Researcher: The target is a PTS EIIB type-3 domain-containing protein from Eubacteriales, possibly just one domain of it.

Target sequence: MKKFLVICKNTGQATAFKRVVLEHSEDNNLPIKWFFADDKNYLNTISEEGVDLVLISPEVILIEKQIKEALDKKGIEYFSMKPIDFGLRRMEKLMPMLEPYINKQD

Starting minibinder, 94 residues: SEKELVKKLKKKIKEYIKEFEEEIKKLDKEKRETIERPIRKAEEAKELDEALEAALAVDFALAEALEKNGGSKKETEKVDKSFDELFELVKKEQ

Modelled complex:
Amino acid sequence: MKKFLVICKNTGQATAFKRVVLEHSEDNNLPIKWFFADDKNYLNTISEEGVDLVLISPEVILIEKQIKEALDKKGIEYFSMKPIDFGLRRMEKLMPMLEPYINKQD
Amino acid sequence: SEKELVKKLKKKIKEYIKEFEEEIKKLDKEKRETIERPIRKAEEAKELDEALEAALAVDFALAEALEKNGGSKKETEKVDKSFDELFELVKKEQ
Repeated sequence: MKKFLVICKNTGQATAFKRVVLEHSEDNNLPIKWFFADDKNYLNTISEEGVDLVLISPEVILIEKQIKEALDKKGIEYFSMKPIDFGLRRMEKLMPMLEPYINKQD
Repeated sequence: SEKELVKKLKKKIKEYIKEFEEEIKKLDKEKRETIERPIRKAEEAKELDEALEAALAVDFALAEALEKNGGSKKETEKVDKSFDELFELVKKEQ
């Protein structure tokens, strides 16, 4: 079971993204436990849960550099989602980015 | 400065609305209203976080409305480009 964290805000777009991601993960029996945290709480979530991959939403662009630096120091892998893929909840574009991490044995 | 970036974000939103004017005219009233709400928020914004949130909301609303209205690949690429321009503006001013 992998633990993936999405760093996002509490916008309507983020709420829709959360719903689609969880539904897709359940429908496809993906071995992923999903976490969602904002730019103020993501470090606490990482400390508490032990996250394997971080997806950075476009909503946190103002502090994205700081987020990447913090994740680099912790040795946690991440990628920034393309804004249109996040906004339109394009799971078919997201899944190829996730697949390498789903089966990773670290 | 943050005040200058807020002004640039507001200008960028106005440019987006003008650039997408014909596409927006094709939308029904309900879809146009989803775009107009974040535009009003951007006009009222005084702080960077507020202005950026509103600018992103306009771009997200445009993307969603155009897709639901049968948006073409060309329209999708145009929205993707507007996101890129917004992010380059933010990165340049940081």

What is the site like?

Modeller: It is largely hydrophobic, with target P58, I61 and L62 in loops and P83, I84, F86, G87 and L88 in helices. Target K9, Q13, E59 and R89 add polar groups. The binder meets it mainly with helices 3 and 4. All structures and effects on binding here come from computation, not experiment.

Researcher: Could you tell me whether E53D improves affinity?

Modeller: Yes, predicted affinity improves. Binder E53, in helix 3, only grazes target T11, whereas the shorter aspartate forms a salt bridge with target K9, probably because its charge is better placed. This candidate becomes the current lead.

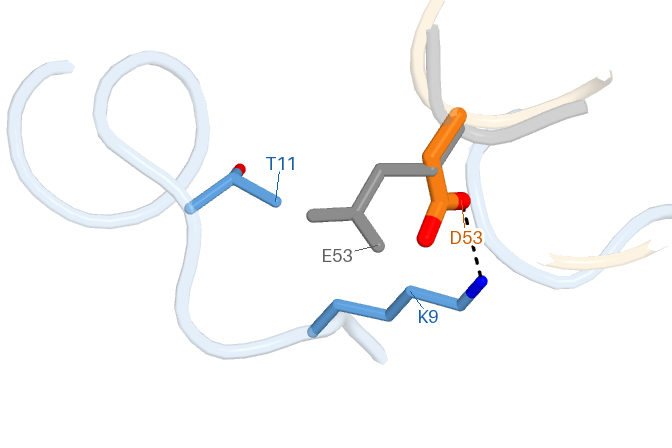
E53D near target K9 and T11, with the old side chain gray, the new one orange and target residues blue. Only one of the repeated predictions is pictured each time, with dashes for its possible hydrogen bonds; the discussion ignores those that don't recur across predictions.

Researcher: Is F60Q a neutral change?

Modeller: No, it is predicted to be very detrimental. The helix 3 phenylalanine rests against target Q13, F86 and G87. With polar glutamine no reliable pose emerges, suggesting the ring is an anchor.

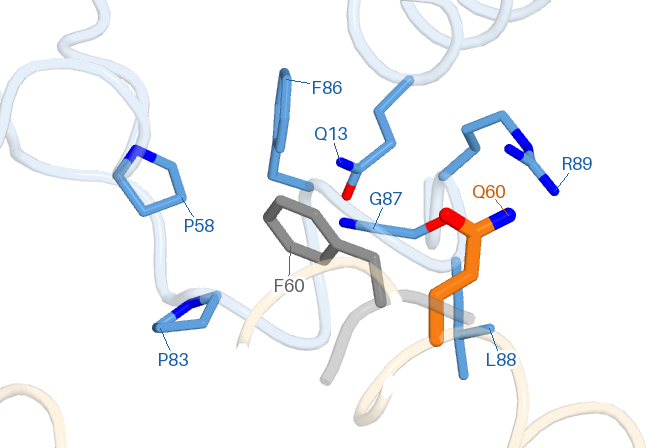
F60Q with target Q13, F86, G87 and nearby residues.

Researcher: Is the E64W variant a stronger binder than the current lead?

Modeller: No, it is predicted to be weaker. Binder E64, in helix 3, loses its salt bridge with target R89. The pose shifts, setting tryptophan against target K9, D39, E59, V60, L62 and I63, and binder K68 near the like charge of target K40. The new packing apparently cannot compensate.

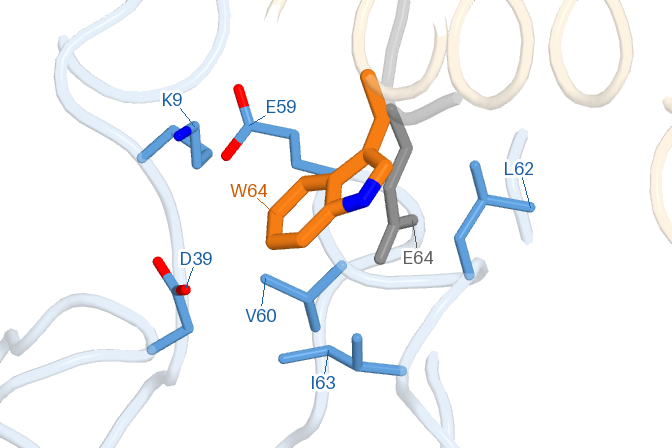
E64W near target K9, D39, E59, V60, L62 and I63, with the old binder laid onto the new pose.

Researcher: Is the binder improved by I17G?

Modeller: It appears so in the prediction, and the mutation joins the current lead. Neither residue at this helix 1 position keeps contact with the target, so contacts don't explain the gain.

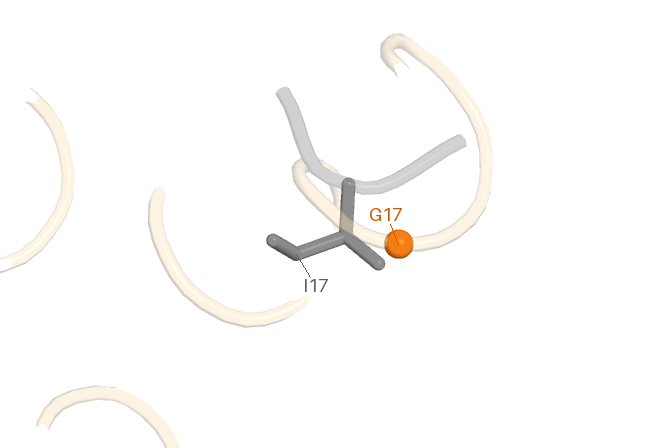
I17G, with no target residue close enough to draw.

Researcher: Does K91R improve affinity?

Modeller: No, computed affinity is about steady. The helix 4 lysine has no lasting target contact, while arginine reaches target I61 and forms a salt bridge with the target's E64. Added contacts need not pay, and K91 stays.

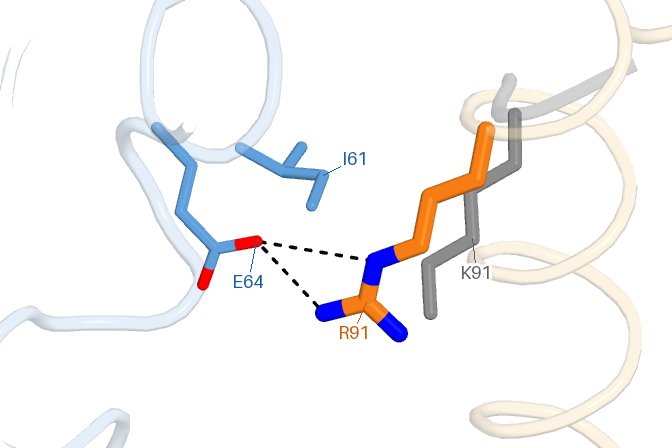
K91R with target I61 and E64.

Researcher: Is L56I neutral for binding?

Modeller: No, the predicted harm is large. In helix 3, leucine brushes target P58 and E59, and isoleucine only P58. That hardly explains the drop, though branching next to the backbone may fit this helix poorly.

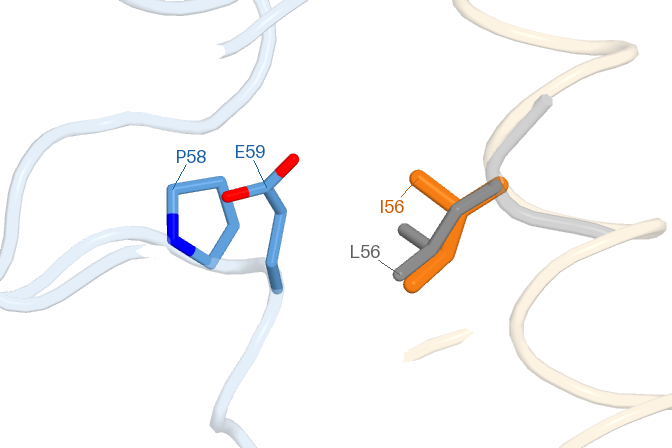
L56I with target P58 and E59.

Researcher: Does D80N+F83L bind more strongly than the current lead?

Modeller: No, it is modelled as weaker. In helix 4, D80 pairs with target K82 and touches I84, while F83 covers target P83 and I84. The pose changes and neither replacement holds a contact. Either mutation, or both, could be responsible.

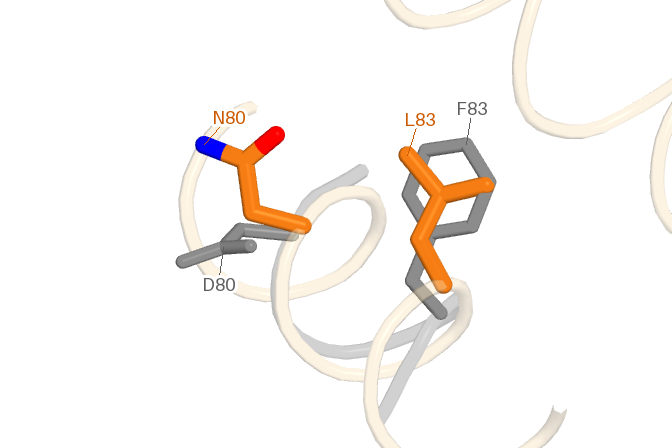
D80N+F83L, with the old binder laid onto the new pose and no target residue close enough to draw.

Researcher: Does F60T make a better binder?

Modeller: It appears not; predicted binding worsens sharply, with no dependable pose. Like glutamine, small, polar threonine presumably cannot replace the ring's broad contact with target Q13, F86 and G87.

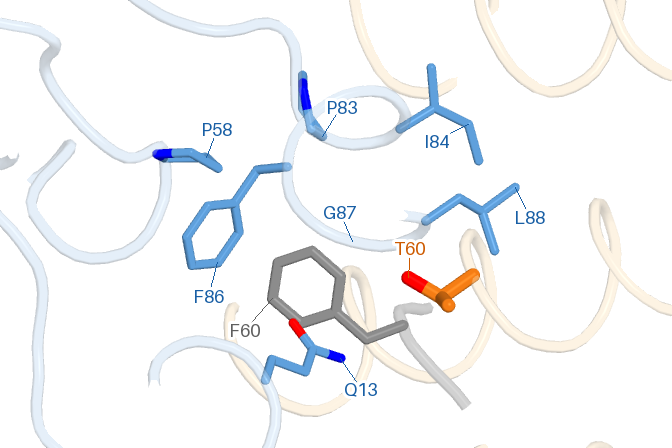
F60T with target Q13, F86, G87 and nearby residues.

Researcher: Can you say whether E67Y raises affinity?

Modeller: Predicted affinity drops. In helix 3, glutamate touches target L88, and tyrosine adds I84. Binder E64 also gains L88, but binder V79 and D80 lose I84, the D80 bridge to target K82 breaks, and binder K68 nears positive target R89. The ring seems to gain contact at its neighbours' expense.

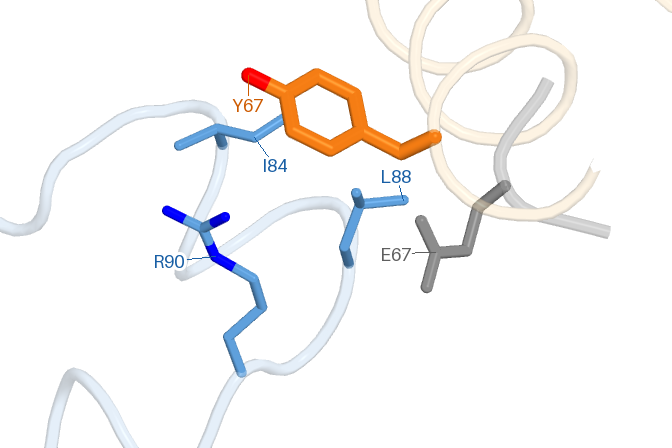
E67Y with target I84, L88 and R90.

Researcher: Is F83W a neutral mutation?

Modeller: No, it is predicted to be severely detrimental. Phenylalanine lies against target P83 and I84, but tryptophan yields no trustworthy pose. Its larger ring system may not fit.

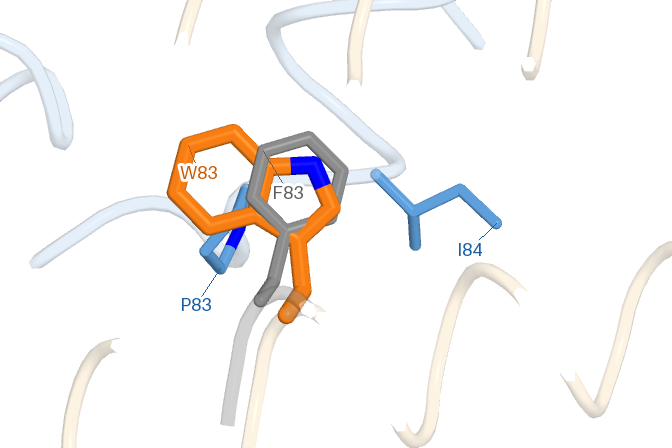
F83W with target P83 and I84.

Researcher: Is the L56G variant stronger than the current lead?

Modeller: No, far weaker in the prediction. Leucine's light contact with target P58 and E59 gives way to a different pose, where glycine just skims target P83. Leucine may support the interface more than its contacts suggest.

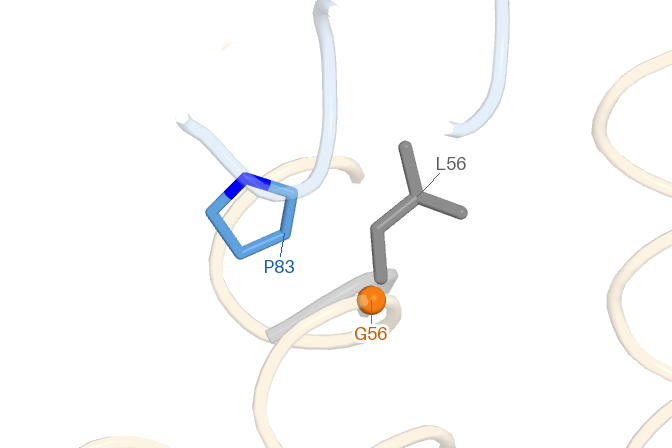
L56G near target P83, with the old binder laid onto the new pose.

Researcher: Is the binder improved by K74E+D80E?

Modeller: It appears so computationally, and both helix 4 mutations enter the current lead. Position 74 has no stable target contact before or after. E80 keeps target I84 but loses aspartate's salt bridge with target K82. The contacts don't account for the gain, and neither mutation can be credited alone.

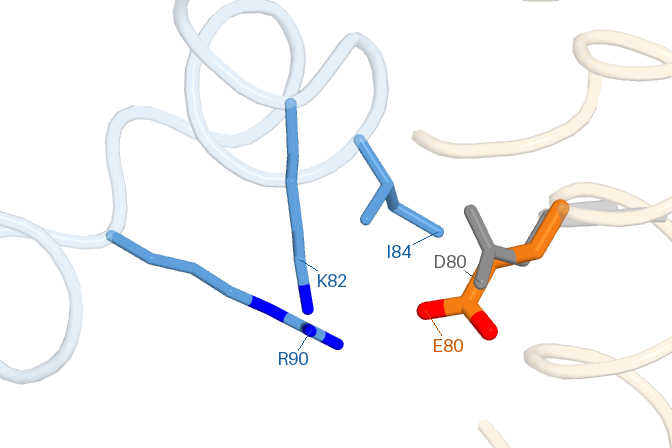
D80E with target K82, I84 and R90.

Researcher: Does F83Y increase affinity?

Modeller: No, computed affinity falls steeply. In the current lead F83 touches target P83, and tyrosine touches I84 as well. Contacts alone don't explain the loss, but the hydroxyl may be unwelcome against this nonpolar patch.

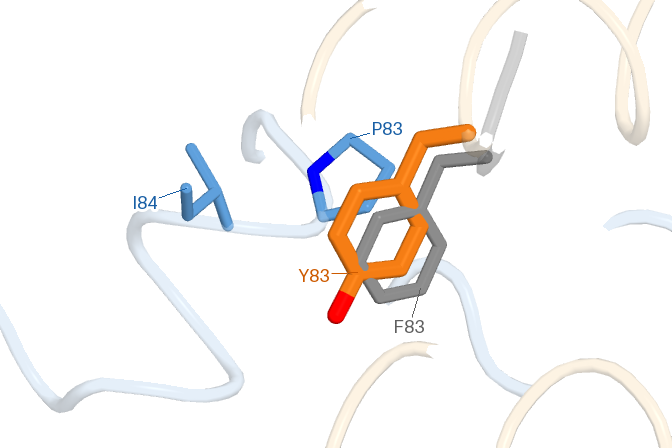
F83Y with target P83 and I84.

Researcher: Is F83I neutral as far as binding goes?

Modeller: No, it is expected to do great harm. Isoleucine still meets target P83, which binder F60 now reaches too, but binder L52 loses target I61. Taken together, the replacements suggest that position 83 needs phenylalanine's shape as well as its hydrophobicity.

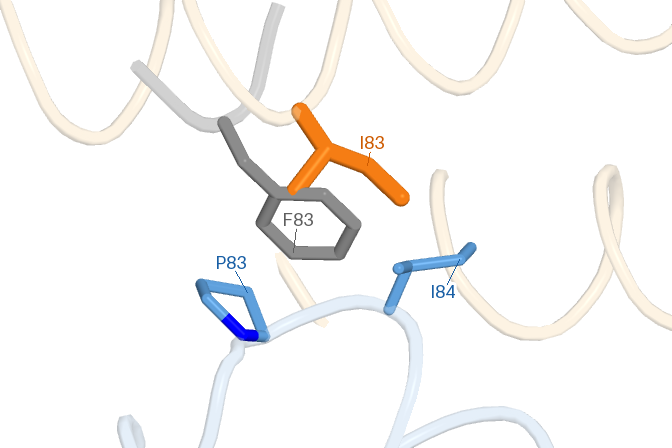
F83I with target P83 and I84.

Researcher: Would G17L bind more strongly than the current lead?

Modeller: No, it is predicted to be weaker. Again, neither residue holds a target contact. Glycine fares better than both leucine and isoleucine, perhaps through an effect within the binder.

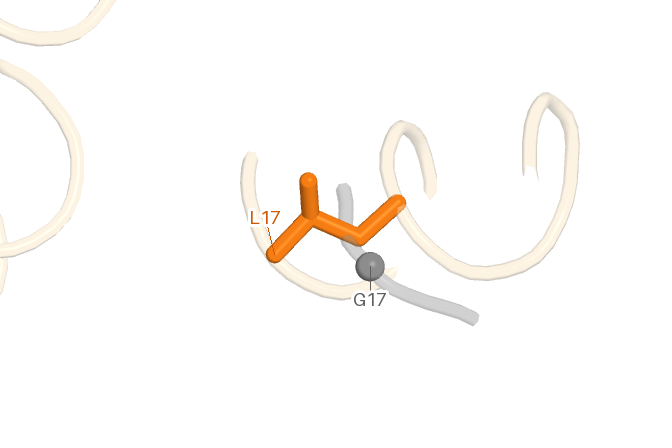
G17L, with no target residue close enough to draw.

Researcher: Is the binder improved by A63L?

Modeller: It appears so in the model. In helix 3, alanine reaches only target L88, while leucine spans I84, G87 and L88, plausibly filling spare hydrophobic space. Binder D53, L56 and T76 also settle against target K9, E59 and I84, respectively. This becomes the current lead.

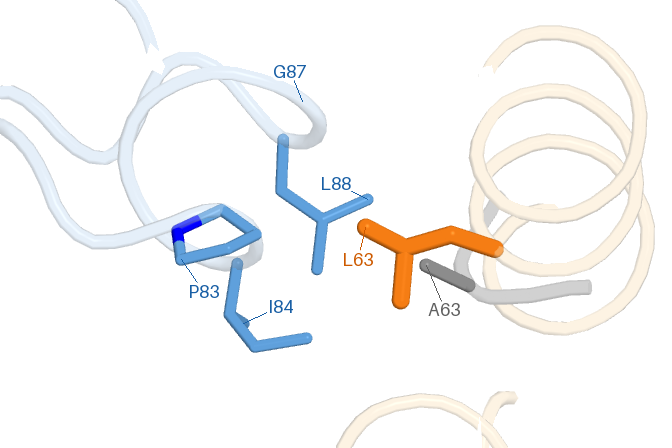
A63L with target P83, I84, G87 and L88.

Researcher: Could you tell me whether L56F improves affinity?

Modeller: No, predicted affinity drops a long way. Leucine lies against target E59, and phenylalanine adds P58 and I61, while binder F60 gains target P83. However, binder D53, L63 and T76 lose their packing with target K9, G87 and I84, respectively. Since isoleucine and glycine also fare badly, leucine's particular size and shape seem to matter.

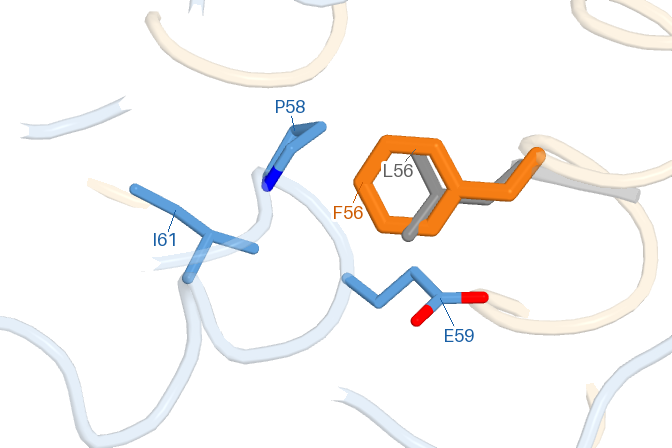
L56F with target P58, E59 and I61.

Researcher: Which design is best overall?

Modeller: The one carrying I17G+E53D+A63L+K74E+D80E. It is predicted to bind far better than the start, with a confidently modelled interface.

Final sequence: SEKELVKKLKKKIKEYGKEFEEEIKKLDKEKRETIERPIRKAEEAKELDEALDAALAVDFALLEALEKNGGSKEETEKVEKSFDELFELVKKEQ

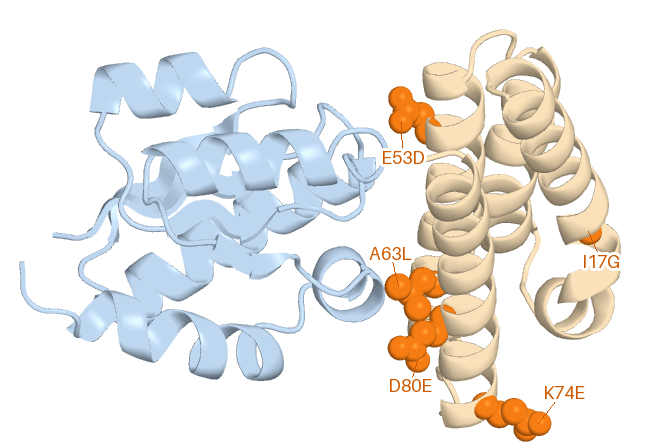
The final complex, with the target pale blue, the binder pale orange and side chains that differ from the start as orange spheres.

Researcher: What does this target want from a binder?

Modeller: The predictions favor a closely fitted hydrophobic centre: binder F60 against target Q13, F86 and G87, F83 against P83 and I84, L63 across I84, G87 and L88, and L56 beside E59. Binder L48, L52, F87 and V90 cover the surface around target I61 and L62, and Q94 hydrogen-bonds to the L62 backbone, though these positions are not varied here.

Around that centre, they favor acidic side chains facing positive charges, with binder D49 and D53 at target K9 and binder E64 at target R89. Away from the interface, they prefer glycine at binder position 17.

They argue against smaller polar residues at binder position 60, bulky aromatics at 64 and 67, and replacing L56 or F83, even with close relatives that touch more of the target.